The target is a gamma-glutamylcyclotransferase from Verrucomicrobiota. Its binding site is formed mostly by helices, with adjoining loops and strands, and it mixes aromatic and aliphatic side chains with serines and charged residues.

Target sequence: MDYPYFAYGSNMSLDQMSLRCPGAKLLNSARLEGWKYYINSDGYAGIQESEGQHVMGGLWILKDEHWKSLDSYEAVDLGFYTKAKIMVHDNLSRINKECIVYLSTNRNYGIPSKDYQDGVIQGARDMGLSENYICYLESWRTGQPSSHSLK

The starting design is a minibinder of 92 residues: GKVTDEELKELKKIFDELRKAAKEIKKLGLPKEEREEVLEVFRKELYEAAKIMWEIFKRFFSMTLEQKKEFGELVAGDFYEIYELVKEIEAQ

In silico complex, binder last:
């Protein structure tokens, strides 16, 4: 069954997603209100509820084989990430859509490796996200961001 | 750092061993209670292998084209197959 998936980390990267989910279809960029991006203490992207903040990302349409592959990569049955349904704003259609998202079970903050965050930044560029948001993603390279002036 | 061919070969070896173990568990057809006990141990081993895979994936953009192709097969092929074998065992 085809269903929307919201990517906010390395799965925004076209190159990386093509390895993880061959043939997955990209819809458009999207905005998740009331949540914030972070890097967990293992060095991977996560999001958590945070009033007044937002997360930018990309929307994919995934088929059953894609969900199986992505669930395995995200190690859902091993407890590394969990799945949830959330409402995001599709930036092109301007319609709110219910999507599946992967949530990190690690809520402690950390610092990403250079290569990992380079991949997230490339994904943000692939999605056409604003320079202000990309600067925000860059700020996580040293831990705590210095500014959250997100549009 | 750069991803080495040795790292990829070691991950392949780990996945080959896990796949062999998962196929053996499936072949045994254990009763539910024993099956869940064996699976709990196996999931821990699979999680440790997944951590190795994720640490290598952090360096994706430093890989050569050949390394990306090999690693792609490890992720979307080998690891995916082992993960599906676990689900098949659970469904017995």
């Amino acid at each position: 069954m085809d269903y929307p998936y919201f990517a906010y980390g390395s799965n925004m990267s076209l190159d990386q997603m093509s390895l993880r989910c061959p043939g997955a279809k990209l819809l458009n960029s999207a905005r998740l209100e009331g949540w914030k991006y972070y890097i967990n203490s293992d060095g991977y992207a996560g999001i958590q509820e945070s009033e007044g903040q937002h997360v930018m990302g990309g929307l994919w349409i995934l088929k059953d084989e894609h969900w199986k592959s992505l669930d395995s990569y995200e190690a859902v049955d091993l407890g590394f990430y969990t799945k949830a349904k959330i409402m995001v704003h599709d930036n092109l259609s301007r319609i709110n859509k219910e999507c599946i998202v992967y949530l990190s079970t690690n809520r402690n903050y950390g610092i990403p490796s250079k290569d990992y965050q380079d991949g997230v930044i490339q994904g943000a560029r692939d999605m056409g996200l604003s320079e202000n948001y990309i600067c925000y993603l860059e700020s996580w390279r040293t831990g705590q961001p210095s500014s959250h002036s997100l549009k | 750092g750069k991803v080495t061919d040795e790292e990829l070969k070691e991950l392949k070896k780990i996945f080959d061993e896990l796949r062999k173990a998962a196929k053996e568990i499936k072949k045994l057809g254990l009763p539910k209670e024993e099956r869940e006990e064996v699976l709990e141990v196996f999931r821990k081993e699979l999680y440790e292998a997944a951590k190795i895979m994720w640490e290598i994936f952090k360096r994706f953009f430093s890989m050569t084209l050949e390394q990306k192709k090999e690693f792609g097969e490890l992720v979307a092929g080998d690891f995916y197959e082992i993960y599906e074998l676990v689900k098949e065992i659970e469904a017995q």

All structures and binding outcomes here are computer predictions, not measurements. Each mutant carries substitutions in the binder and is compared with its parent, the best design up to that point.

We begin in the binder's second helix with tryptophan 54 to methionine, and predicted affinity decreases. A flexible chain replaces a broad ring, but neither design can be placed reliably on the target, so contacts cannot explain the loss.

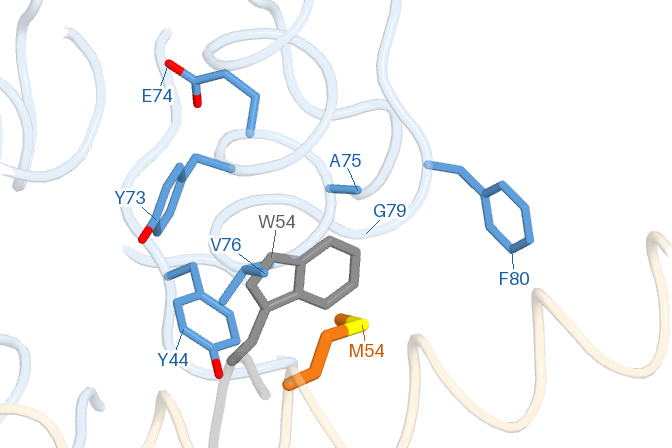
Tryptophan 54 to methionine, with the old side chain in gray, the new one in orange, and target residues, including Tyr44, Tyr73 and Phe80, in blue. Each close-up shows one of several predicted models, with close polar atoms joined by dashes; the discussion ignores those that don't recur across predictions.

Combining glutamate 55 to alanine with arginine 59 to proline also decreases predicted affinity. Proline may disturb the second helix, since it lacks a backbone amide hydrogen, but the binding geometry is uncertain and neither substitution is tested alone.

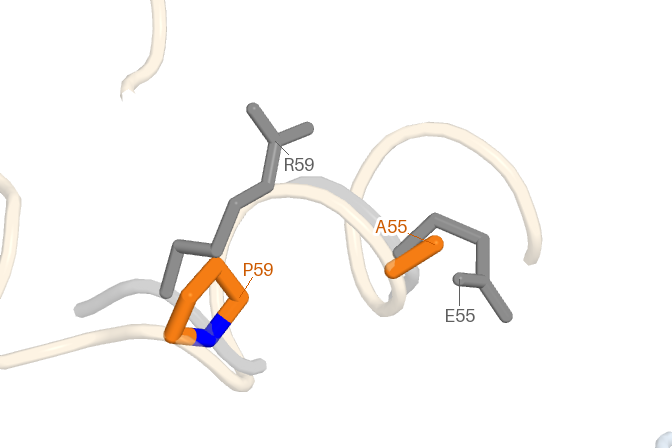
Glutamate 55 to alanine and arginine 59 to proline, with the parent overlaid on the mutant and no target residue near enough to draw.

With phenylalanine 60 to histidine, predicted affinity decreases again. This second-helix ring becomes smaller and more polar, though without a dependable complex we cannot say which interaction suffers.

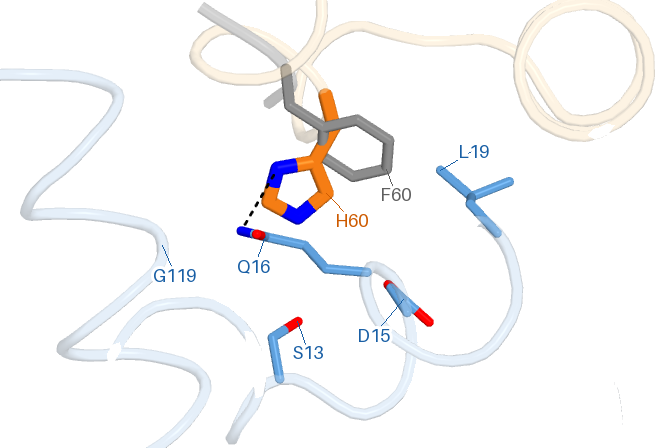
Phenylalanine 60 to histidine, near target Asp15, Gln16 and Leu19.

Phenylalanine 57 to glutamine plus lysine 58 to tyrosine leaves predicted affinity about the same. In effect an aromatic ring moves one position along the helix. The binding mode stays unresolved, and the starting design remains the parent.

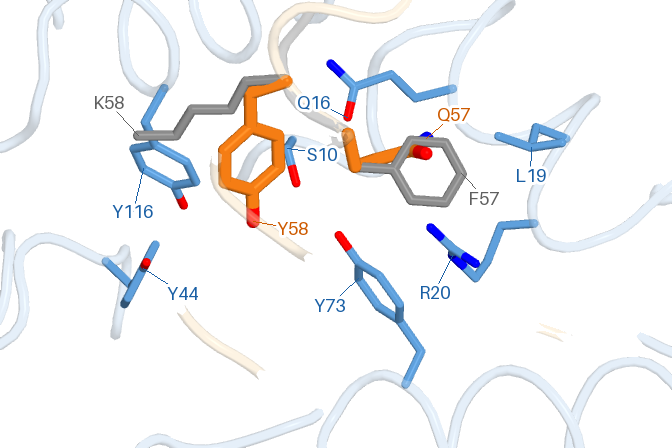
Phenylalanine 57 to glutamine and lysine 58 to tyrosine, with the parent overlaid on the mutant, near target Arg20, Tyr44 and Tyr73.

The next mutant pairs tryptophan 54 to phenylalanine with glycine 72 to histidine, and predicted affinity increases greatly. The binder now has a well-defined placement. Its Phe54 nestles among target Tyr44, Tyr73, Ala75 and Phe80, with a backbone hydrogen bond to Tyr44. From the third helix, His72 lies against target Leu19, Arg20 and Tyr73 and hydrogen bonds to that tyrosine.

Plausibly, phenylalanine fits the aromatic cluster better than bulky tryptophan, while histidine offers a flat, polar surface where glycine has no side chain. Their separate contributions are unknown, and both pass into the new parent.

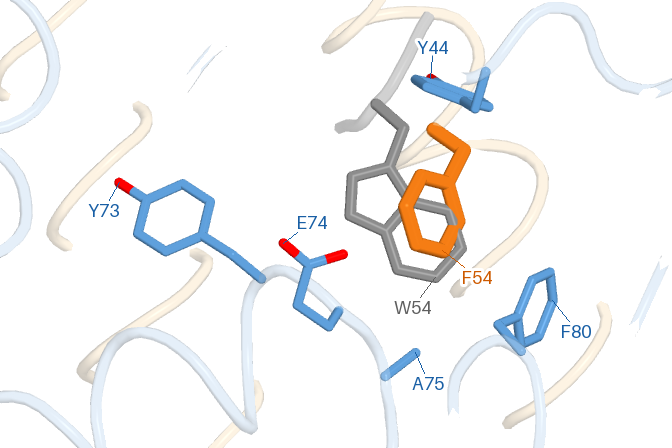
Tryptophan 54 to phenylalanine, among target Tyr44, Tyr73, Ala75 and Phe80.

Changing alanine 50 to serine decreases predicted affinity. In the second helix, the alanine methyl rests against target Phe80, whereas serine only grazes that ring and Leu78. A hydroxyl seems poorly suited to this nonpolar patch.

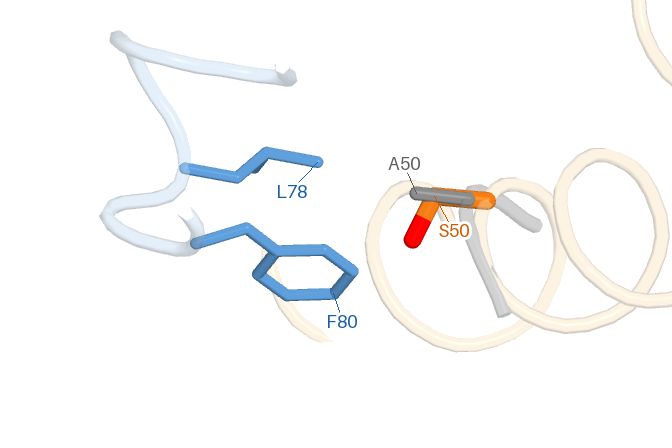
Alanine 50 to serine, beside target Leu78 and Phe80.

One turn away, tyrosine 47 to arginine makes little difference to predicted affinity. Both side chains lean on target Phe80, suggesting that arginine's long chain can stand in for the ring. The parent keeps tyrosine.

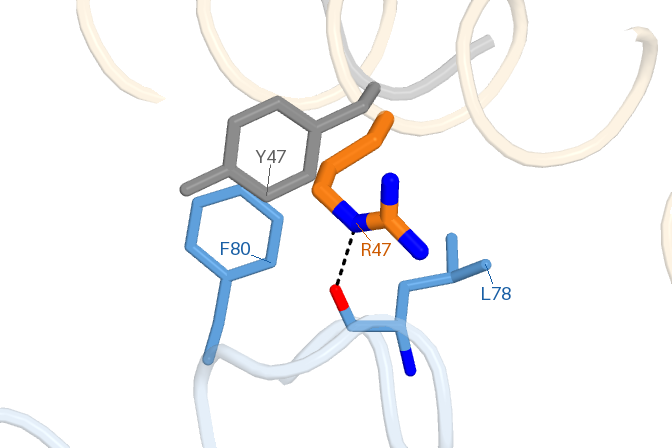
Tyrosine 47 to arginine, beside target Leu78 and Phe80.

In the third helix, alanine 76 to histidine decreases predicted affinity. Alanine only brushes target Ser69, and histidine meets it more fully. Added contact need not be favorable: the ring may crowd this spot or shed water without gaining a hydrogen bond.

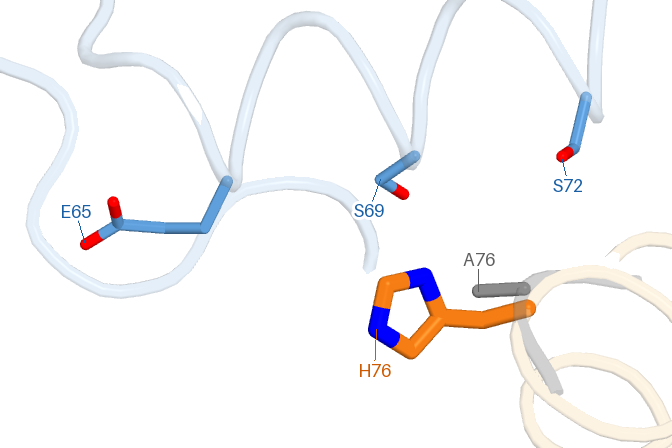
Alanine 76 to histidine, near target Glu65, Ser69 and Ser72.

After phenylalanine 79 to histidine, in the same helix, predicted affinity is essentially unchanged. Phenylalanine covers target Ser72, Ala75 and Leu78. Histidine gives up Leu78 but hydrogen bonds to the Ser72 backbone, while binder Tyr83 loses its hydrogen bond to the backbone of target Asp77. Gains and losses may cancel, and the parent stands.

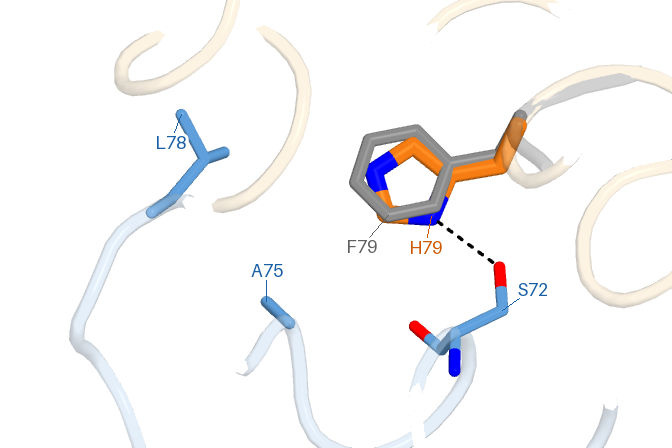
Phenylalanine 79 to histidine, with target Ser72, Ala75 and Leu78.

Back in the second helix, phenylalanine 57 to glycine increases predicted affinity. The ring contacts target Arg20 and Tyr44, whereas glycine scarcely reaches Tyr44. Meanwhile, binder Phe61 exchanges target Asp118 and Gln122 for Ser10, Ser13 and Gln16. Removing bulk may let this end of the helix settle more favorably, so a substitution should also be judged by what its neighbors do. Gly57 is carried forward.

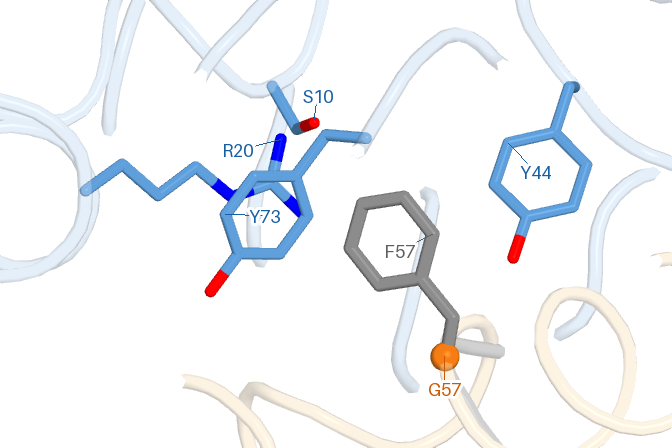
Phenylalanine 57 to glycine, with target Ser10, Arg20, Tyr44 and Tyr73.

With tyrosine 47 to leucine, predicted affinity holds steady and the parent is retained. Leucine meets target Phe80 as tyrosine and arginine do, so this contact appears to accept quite different chemistries.

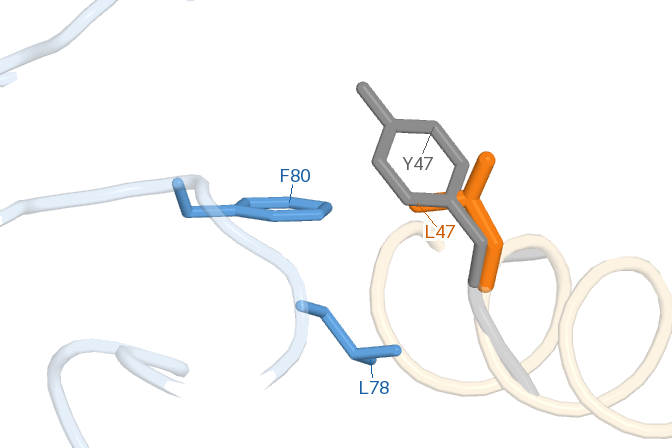
Tyrosine 47 to leucine, next to target Leu78 and Phe80.

Arginine 43 to isoleucine together with lysine 58 to histidine leaves predicted affinity much as it is, and neither is kept. Binder position 43 only skims target Leu78 in either form. At 58, the side-chain hydrogen bond moves from the backbone of target Asp42 to that of Gly43, and contact spreads from Tyr44 to include Pro112, Ser113 and Tyr116. Binder Tyr83 again loses its bond to target Asp77, perhaps offsetting any gain.

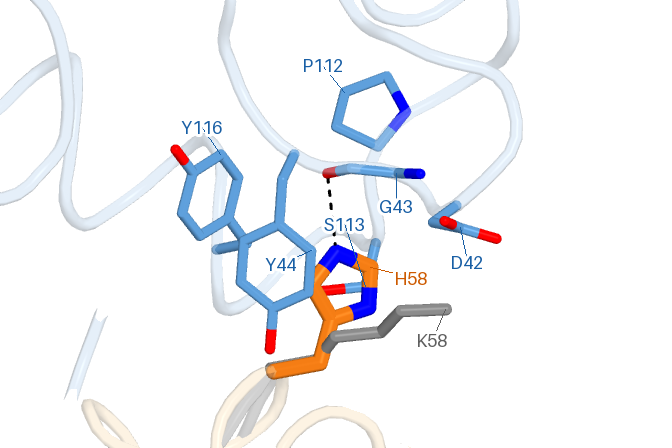
Lysine 58 to histidine, among target Asp42, Gly43, Tyr44 and Tyr116.

For serine 62 to tyrosine with lysine 87 to tyrosine, predicted affinity is again similar, and the parent stays. Binder Ser62 hydrogen bonds to target Asp115 through both backbone and side chain, whereas tyrosine lies against it and bonds to Asp118. At 87, in the third helix, a salt bridge to target Asp77 becomes a hydrogen bond. Both positions retain an acidic partner, which may explain the tolerance.

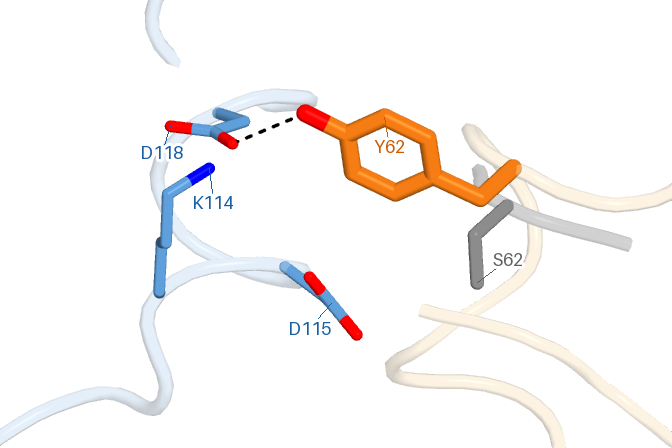
Serine 62 to tyrosine, near target Lys114, Asp115 and Asp118.

When glycine 57 to tryptophan accompanies phenylalanine 79 to tryptophan, predicted affinity decreases sharply. Trp57 presses against target Arg20, Tyr44 and Tyr73, and Trp79 keeps target Ser72 and Leu78 but loses Ala75. The backbone hydrogen bond from binder Lys58 to target Tyr44 also disappears. Crowding at 57 would agree with the benefit of glycine there, but either tryptophan could be responsible.

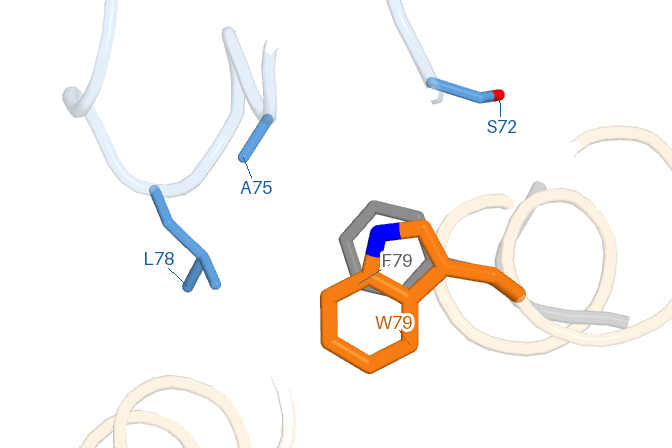
Phenylalanine 79 to tryptophan, with target Ser72, Ala75 and Leu78.

Lysine 68 to glycine, in the third helix, has no appreciable effect on predicted affinity and is not adopted. Both residues make only glancing contact with target Leu19. Changes elsewhere may balance: binder Glu55 gains a hydrogen bond to target Tyr44, for example, while binder Lys58 loses one.

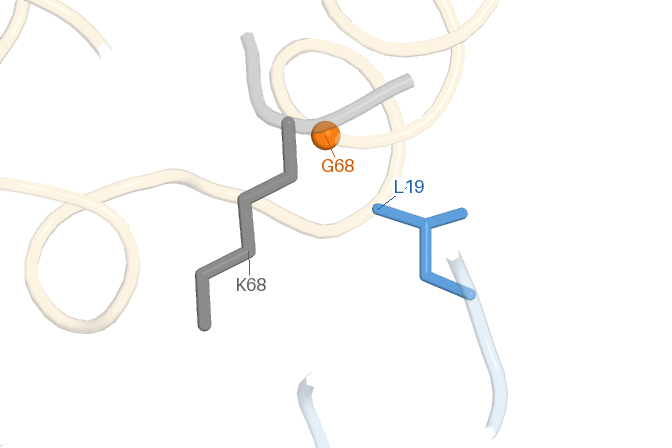
Lysine 68 to glycine, beside target Leu19.

On changing phenylalanine 54 to leucine, predicted affinity decreases. Leucine preserves the backbone hydrogen bond to target Tyr44 and the contacts with Tyr44 and Phe80, but no longer reaches Glu74 or Ala75. The flat ring probably fills this space better than a shorter, branched chain.

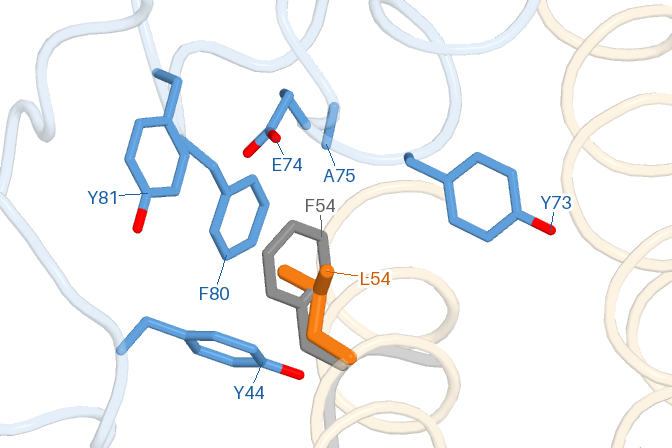
Phenylalanine 54 to leucine, among target Tyr44, Glu74, Ala75 and Phe80.

Tyrosine 47 to asparagine combined with tyrosine 83 to asparagine increases predicted affinity. Asn47 maintains contact with target Phe80. Asn83 still meets target Asp77, but without the tyrosine's hydrogen bond or its contact with Leu78. Elsewhere, binder Phe54 gains contact with target Tyr73, and the backbone of binder Val75 hydrogen bonds to target Ser72. Smaller side chains may let the helices seat better, even though binder Glu84 approaches the like-charged target Asp77. Neither substitution can be credited alone, and both are kept.

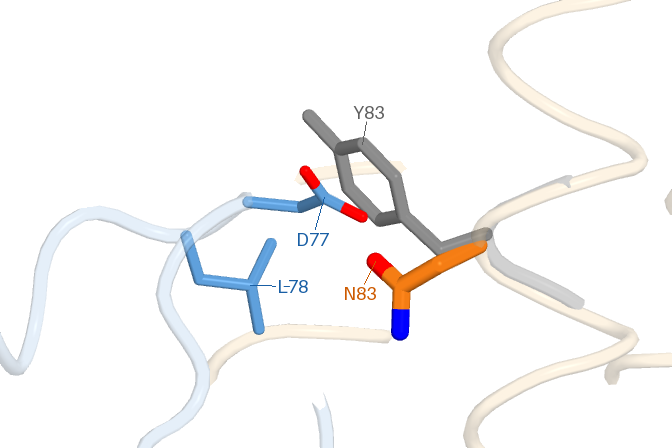
Tyrosine 83 to asparagine, beside target Asp77 and Leu78.

This mutant is the best of the series, with a confidently modelled interface and a predicted affinity far above that of the start. It carries Asn47, Phe54, Gly57, His72 and Asn83.

Final sequence: GKVTDEELKELKKIFDELRKAAKEIKKLGLPKEEREEVLEVFRKELNEAAKIMFEIGKRFFSMTLEQKKEFHELVAGDFYEINELVKEIEAQ

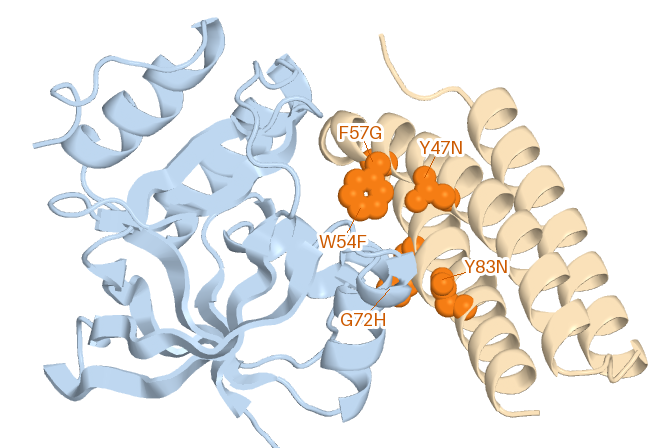
The final complex, with the target in pale blue, the binder in pale orange, and side chains that differ from the start as orange spheres.

The predictions favor a binder that lays two helices across target Tyr44, Tyr73, Leu78 and Phe80. In the second helix, they favor phenylalanine at 54 within the aromatic cluster, a small nonpolar alanine at 50, and glycine at 57. Binder Phe60 and Phe61 cover the region around target Gln16, while positions 58 and 62 supply hydrogen bonds. In the third helix, His72, favored together with Phe54, links target Leu19, Arg20 and Tyr73. Position 79 accepts a single ring, and 87 offers a salt bridge or hydrogen bond to target Asp77. Position 47 is permissive, with asparagines at 47 and 83 favored as a pair.

The predictions argue against serine at binder position 50, leucine at 54, histidine at 76, and paired tryptophans at 57 and 79. With less structural support, they also disfavor methionine at 54, histidine at 60, and proline at 59 combined with alanine at 55. On this surface, the fit of a side chain appears to matter more than how much of the target it touches.